# Fitting a minibinder to an Aeromicrobium DUF192 protein

Our target is a DUF192 domain-containing protein from Aeromicrobium: MTRLIVDGRDVAPVEIADTARSRRRGLLGRDGIDGALWLRPCRHVHGLRMRFDLDIAHVTRSGHVIAVDVLRRNRLGSFQRGTASIIEAERGAFEQWGLVAGSHVAAEPAS

We start from this 79-residue minibinder: NQIEFSEELLDKLFAIARKVAKESIEKNDKNFLKIAKKYVKKYSKKEQKKMLKFLKFKQRKYEDEGGKGDPEDFLFGQQ

A model of the two together, with the target as the first chain:
């Protein structure tokens, strides 16, 4: 299972959505997720028809987190200039992982 | 800055999105926002503004991703 690395720390499993179909699906139809879903490339997401609130992180091409936000169900997300990909998790997960604006993130295979 | 959609407004929006997807496929026209403008006219100005903002969001993403893919998959996806 691929792992989410935040500032060099292995914090959670991460699913990579890097096909057009997987990015469009996102977390629609789910009641939650263990860890995170990383949508790449992706510049915006919305919460319409979601079953739970999300933490979202806007990530540059180099893995720098430029912004974090909570995306509530049935709301459109905000545009953030510079976004190359988006990480989604259950609301509250980023606090537990220390994932904040200014963090560096990566995805690495489990060892 | 997150624009909220009530469940009633979501039902209206996705009914319009189905019509937009159908017309887009039938006419091979990927200008979703142009197609949508005629379908939203029967709703209040407030509702039109919210629905068109979502459809503008989808138009931008479609163009950013190279203008490819099934309109229905695209209009109903998370992004």
């Amino acid at each position: 299972m691929t792992r989410l690395i935040v500032d060099g720390r292995d914090v959670a499993p991460v699913e990579i959505a890097d096909t057009a179909r997987s990015r469009r699906r996102g977390l629609l139809g789910r009641d939650g997720i263990d860890g995170a879903l990383w949508l790449r490339p992706c510049r915006h997401v919305h919460g319409l028809r979601m079953r739970f609130d999300l933490d979202i992180a806007h990530v540059t091409r180099s893995g720098h987190v430029i912004a974090v936000d909570v995306l509530r169900r049935n709301r459109l997300g905000s545009f953030q200039r510079g976004t190359a990909s988006i990480i989604e998790a259950e609301r509250g997960a980023f606090e537990q992982w220390g994932l904040v604006a200014g963090s560096h993130v990566a995805a690495e295979p489990a060892s | 800055n997150q624009i909220e959609f009530s469940e009633e407004l979501l039902d209206k929006l996705f009914a319009i999105a189905r019509k937009v997807a159908k017309e887009s496929i039938e006419k091979n026209d990927k200008n979703f926002l142009k197609i949508a403008k005629k379908y939203v006219k029967k709703y209040s100005k407030k509702e039109q503004k919210k629905m068109l903002k979502f459809l503008k969001f989808k138009q931008r993403k479609y163009e950013d991703e190279g203008g490819k893919g099934d309109p229905e998959d695209f209009l109903f996806g998370q992004q």

The site is mostly loops. The binder's N-terminal segment and first helix meet target L48, R49 and N74 to L76. Its third helix lies against target R43 to L48, and its tail reaches R23, R24, L28, H46 and E88. All the structures and binding effects we discuss are predictions, and they may be mistaken.

## The N-terminal side and its neighbours

We begin with F5I. Binder F5 packs on target L48 and L76, and its backbone hydrogen-bonds with N74. The candidate is a poorer predicted binder than the start. The model cannot place it reliably, perhaps because branched isoleucine fills this spot less well than a flat ring.

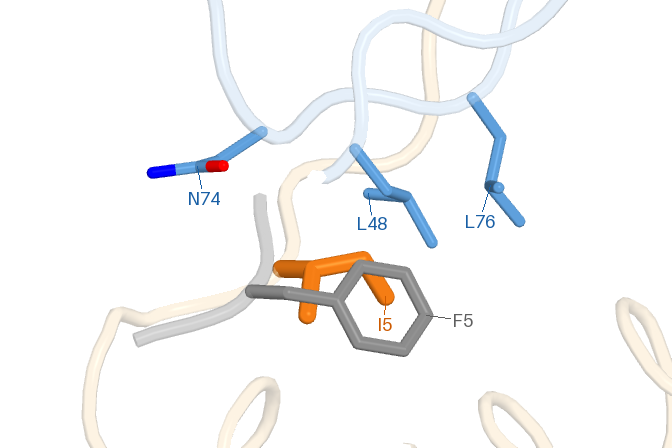
F5I beside target L48, N74 and L76, with the old side chain gray, the new one orange and target residues blue. In every panel, a dashed line is a polar contact in that particular model; the discussion ignores those that don't recur across predictions.

Next comes F14H+F54M. Binder F14 rests against target R49, and F54 against H46 and L48. The modelled interface deteriorates. No dependable binding arrangement emerges; lost hydrophobic packing could be the cause, at either position.

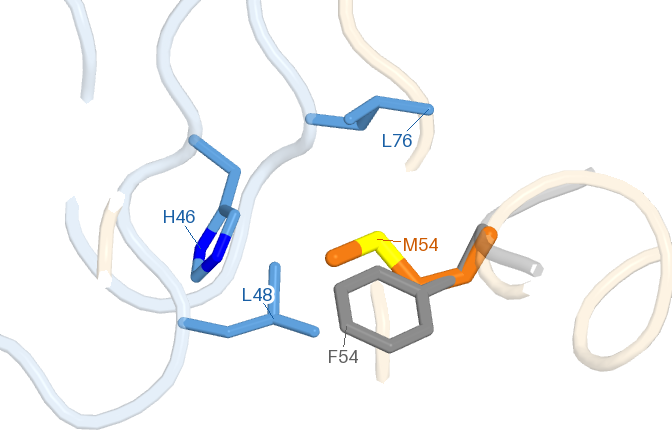
F54M with target H46, L48 and L76.

In D11S+K68R, binder D11 starts with a salt bridge to target R49, while K68 only grazes R24. The prediction hardly moves. Neither new residue keeps a lasting contact, so that bridge looks dispensable.

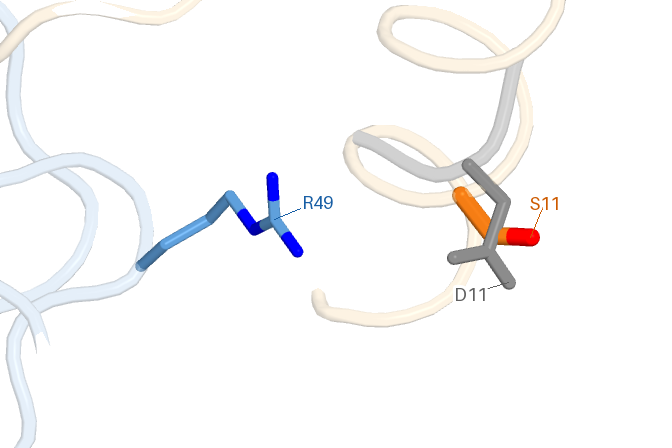
D11S near target R49.

Now take Q2K+F5L. Binder Q2 hydrogen-bonds to the backbone of target V70 and R72 and leans on L71 and R75; F5 covers L48 and L76. This candidate is less likely to bind, by the model, and its placement is uncertain. Losing the ring may again matter, though lysine beside target arginines could also contribute.

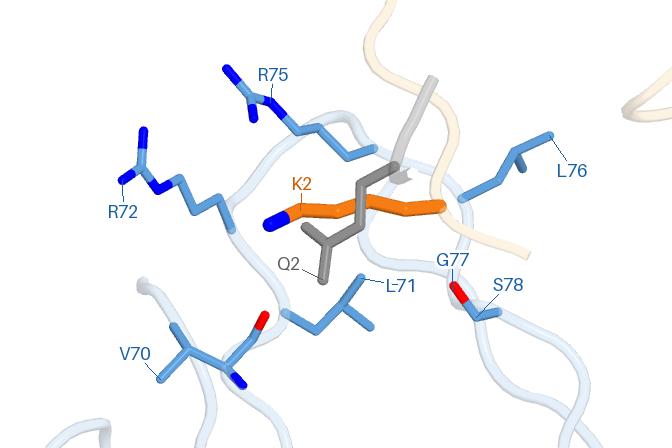
Q2K, overlaid on the earlier design's pose, with target V70, L71, R72 and R75 to S78.

I3E+F5Y changes that same ring, along with binder I3, whose backbone hydrogen-bonds with target L76. The modelled interface improves, and this becomes the best design so far. Y5 keeps phenylalanine's contacts, E3 merely brushes N74 and R75, and binder Q2 gains a backbone hydrogen bond to R75. Position 5 seems to suit an aromatic residue, but we cannot assign the gain to either replacement.

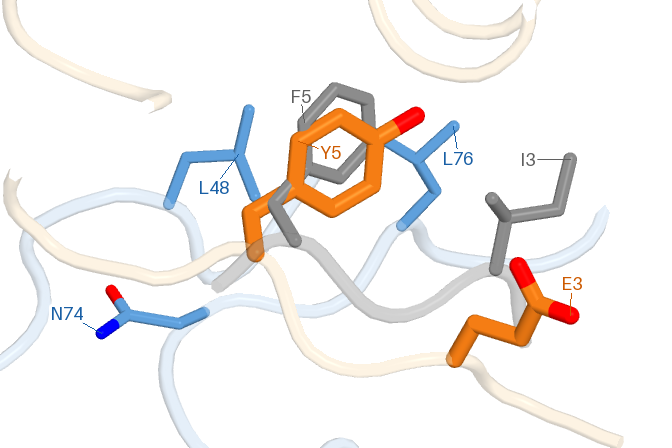
I3E+F5Y with target L48, N74 and L76.

## The tail and the helices

We build on that with F76L+Q78R. Binder F76 has no lasting target contact. Q78 pairs its backbone with target R24 and H46, touches L27 and L28, and hydrogen-bonds to E88. The candidate is superior by the score, so we carry both replacements forward. R78 makes a salt bridge with E88 and packs on L28, H46 and M50, while L76 stays off the target. A long side chain delivering positive charge to E88 is the likely explanation, though it is not tested alone.

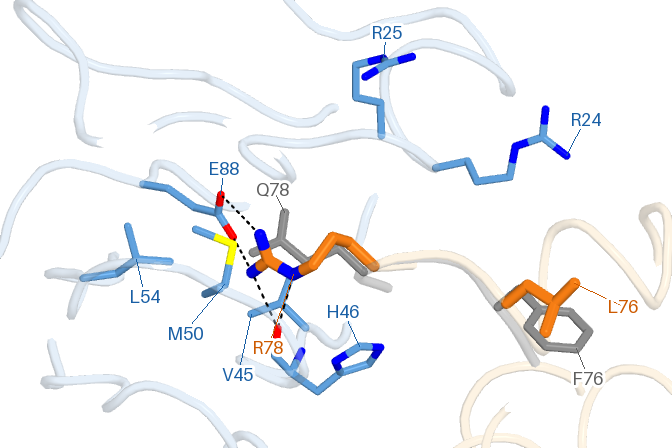
F76L+Q78R with target R24, R25, V45, H46, M50, L54 and E88.

K61Q+D64E alters binder residues that each pack on and hydrogen-bond to target H44; D64 also bonds to R43 through its backbone. The pair is predicted to be tolerated, with no gain, so we keep the previous design. Q61 retains the packing and E64 a hydrogen bond to H44, which may be enough.

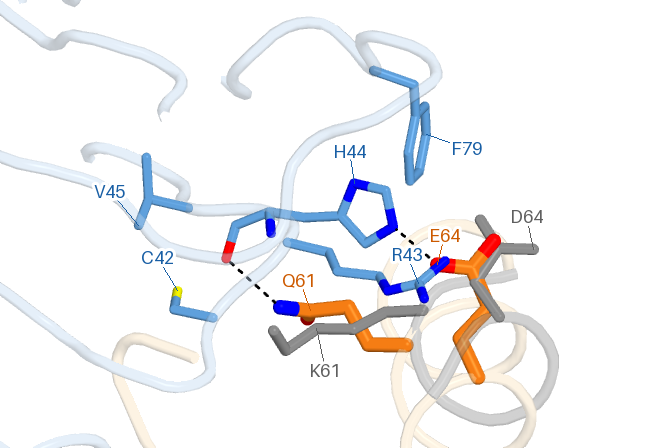
K61Q+D64E with target C42 to V45 and F79.

Consider L10I+D73A. Binder L10 packs on target L48, R49 and N74, with a backbone hydrogen bond to R49, and D73 forms a salt bridge with R24. The candidate comes out about level by the score and is not kept. Both new residues preserve the packing, so the lost hydrogen bond and bridge appear to matter little.

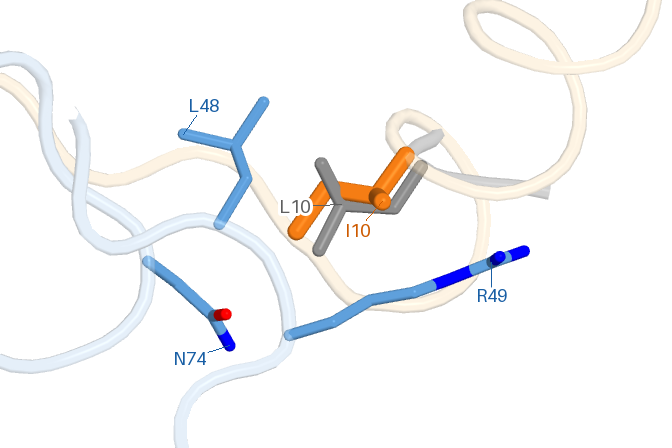
L10I with target L48, R49 and N74.

In E4Q+R60M, we replace binder E4, salt-bridged to target R75, and R60, which lies against target F79. The result is a poorer predicted binder. Both positions still pack on their partners, but neutral Q4 cannot form the bridge. That is a plausible cost, although M60 may share responsibility.

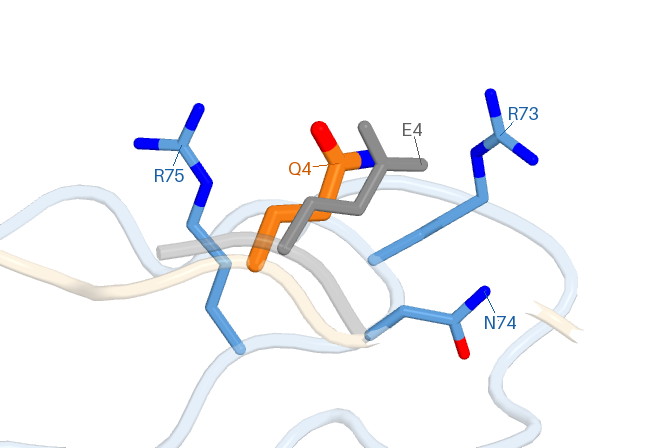
E4Q with target R73, N74 and R75.

R78Y+Q79R takes us back to the tail, where binder R78 pairs with target E88 and Q79 touches R23. The modelled interface holds steady, and the best design so far stands. Y78 packs on R24, while R79 takes over the E88 bridge and the packing on L28 and H46. Apparently either position can supply the arginine.

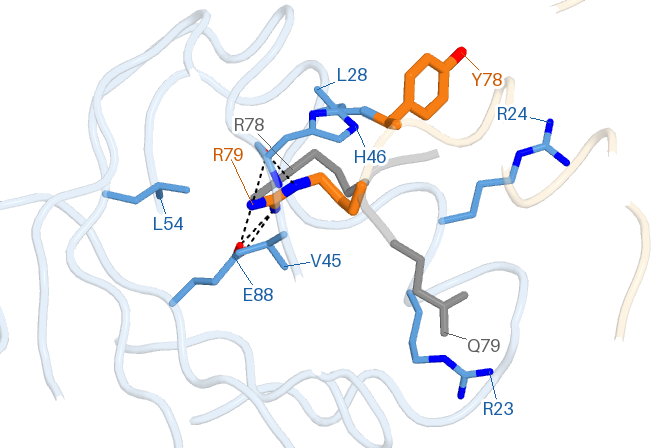
R78Y+Q79R with target R23, R24, L28, V45, H46, L54 and E88.

F14L acts alone, on a binder ring that now covers target L48 and R49. The replacement is predicted to be severely damaging. Leucine still meets R49 but no longer packs on L48. A broad aromatic face probably spans the two better, which also fits the earlier candidate containing the smaller, more polar H14.

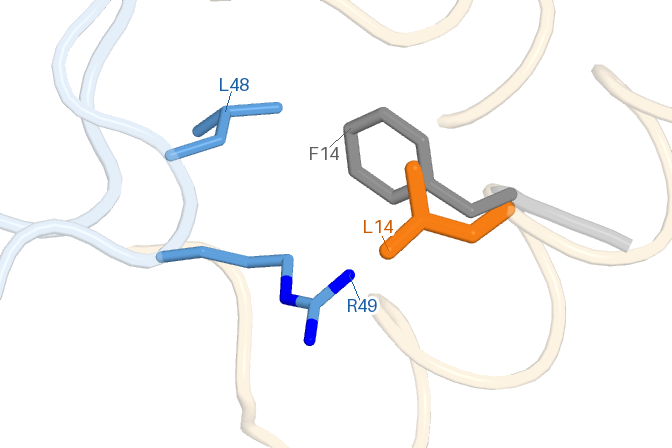
F14L with target L48 and R49.

With D64E+K68D, we revisit binder D64, which holds target R43 and H44, and K68, which has no lasting contact. This candidate is inferior by the score. E64 only skims H44 and F79, D68 stays off the target, and binder F57 loses its packing on V45. Since E64 was tolerated alongside Q61, its effect may depend on its neighbours, or D68 may be responsible.

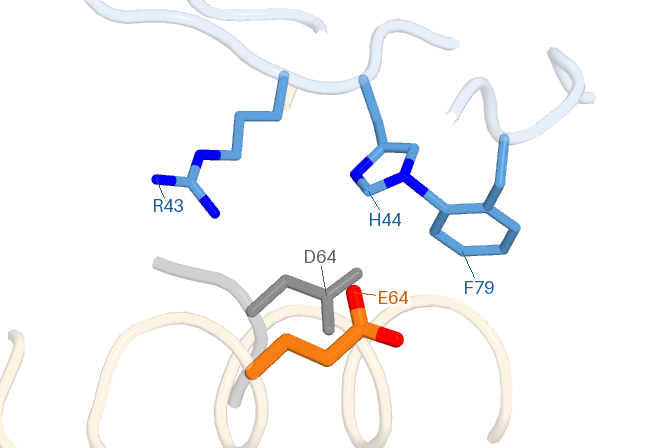
D64E with target R43, H44 and F79.

R78H+Q79E again changes the binder arginine at target E88 and the glutamine at R23. By the model, binding becomes less likely. Yet H78 makes extensive contacts, including a hydrogen bond to E88, and E79 gains a salt bridge with R23. These seem not to compensate for losing a full positive charge at E88, though the two replacements cannot be separated.

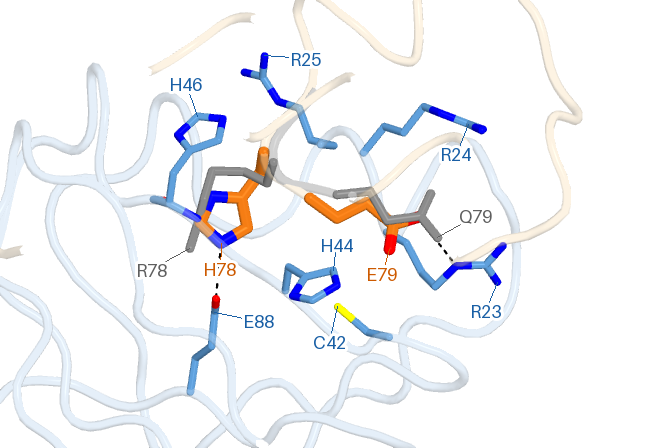
R78H+Q79E with target R23 to R25, C42, H44, H46 and E88.

## The helical face, from target H44 to L48

K61S replaces the binder lysine that packs on target H44 and hydrogen-bonds to its backbone. The modelled interface improves greatly, giving a new best design so far. Serine keeps only the packing, while binder R78 gains a backbone pairing with H46 and Q79 reaches C42. The contacts do not fully explain so large a gain. Removing a long, positive side chain near target R43 may let the helix settle.

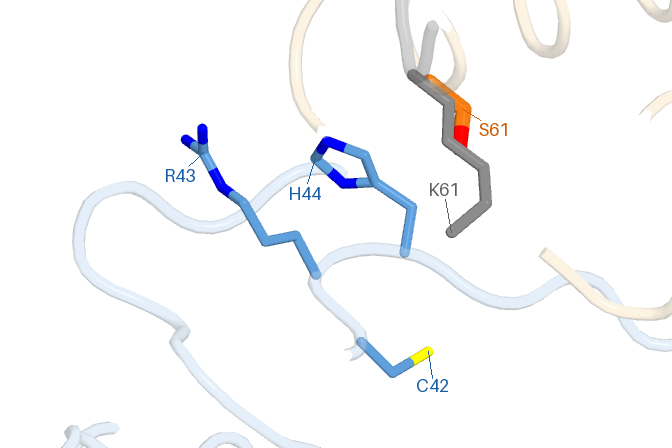
K61S with target C42, R43 and H44.

From there we try L13R, at a binder leucine that makes only glancing contact with target L48. The candidate is a far poorer predicted binder, and the model finds no convincing placement for it. L13 may support the binder's own hydrophobic packing, where a charge would be costly.

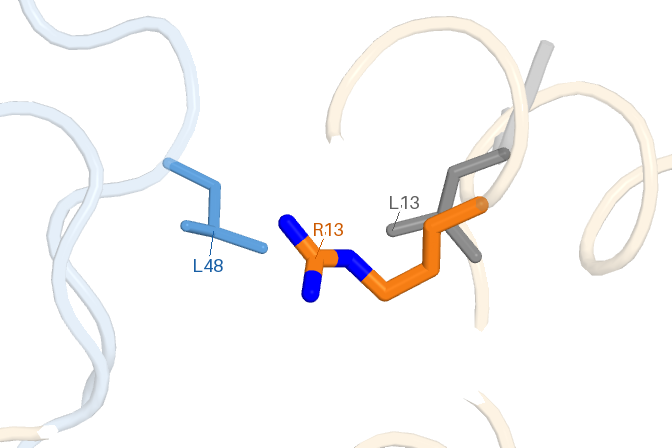
L13R near target L48.

S61D replaces the binder serine resting on target H44. It is predicted to be strongly damaging. D61 still touches H44, but binder D64 loses its hold on that residue, and E65 loses a hydrogen bond to the backbone of R43. Another negative charge beside those acidic residues may push them out of position.

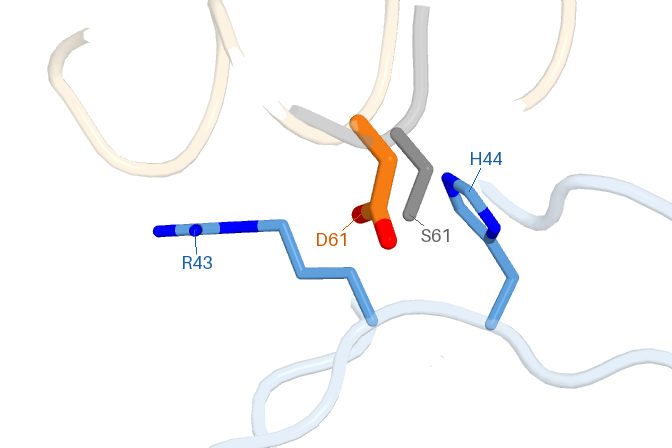
S61D with target R43 and H44.

## The whole interface

The best design overall carries I3E+F5Y+F76L+Q78R+K61S. It is a far better predicted binder than the start, with a confidently modelled interface.

Its sequence is: NQEEYSEELLDKLFAIARKVAKESIEKNDKNFLKIAKKYVKKYSKKEQKKMLKFLKFKQRSYEDEGGKGDPEDFLLGRQ

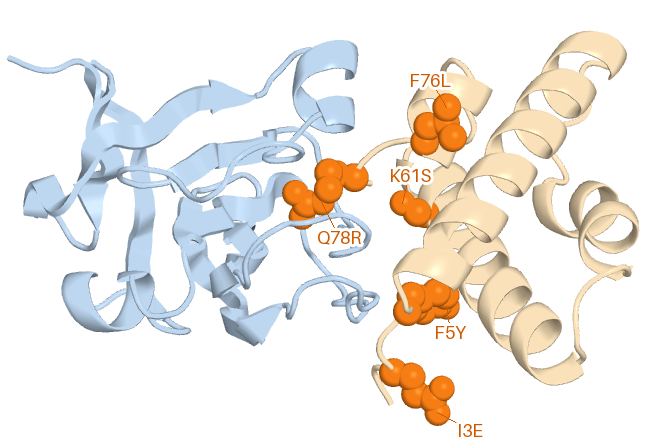
The final complex, with the target pale blue, the binder pale orange and side chains that differ from the start as orange spheres.

So what does this target want? The predictions favor aromatic cover around target L48: tyrosine or phenylalanine at binder position 5, and phenylalanine at 14. Binder F54 and F57 continue that packing toward target H46, although neither is tested alone. Position 10 accepts leucine or isoleucine, and 13 is best kept hydrophobic.

At target H44, the predictions favor small, neutral serine at binder position 61, with D64 and E65 contacting H44 and R43 nearby. Charge seems useful in particular places: a tail arginine, at 78 or 79, facing target E88, and probably binder E4 facing R75. The salt bridges from binder D11 and D73 appear optional.

The predictions argue against aliphatic replacements at 5 or 14, arginine at 13, aspartate at 61, and a tail that offers target E88 no positive partner.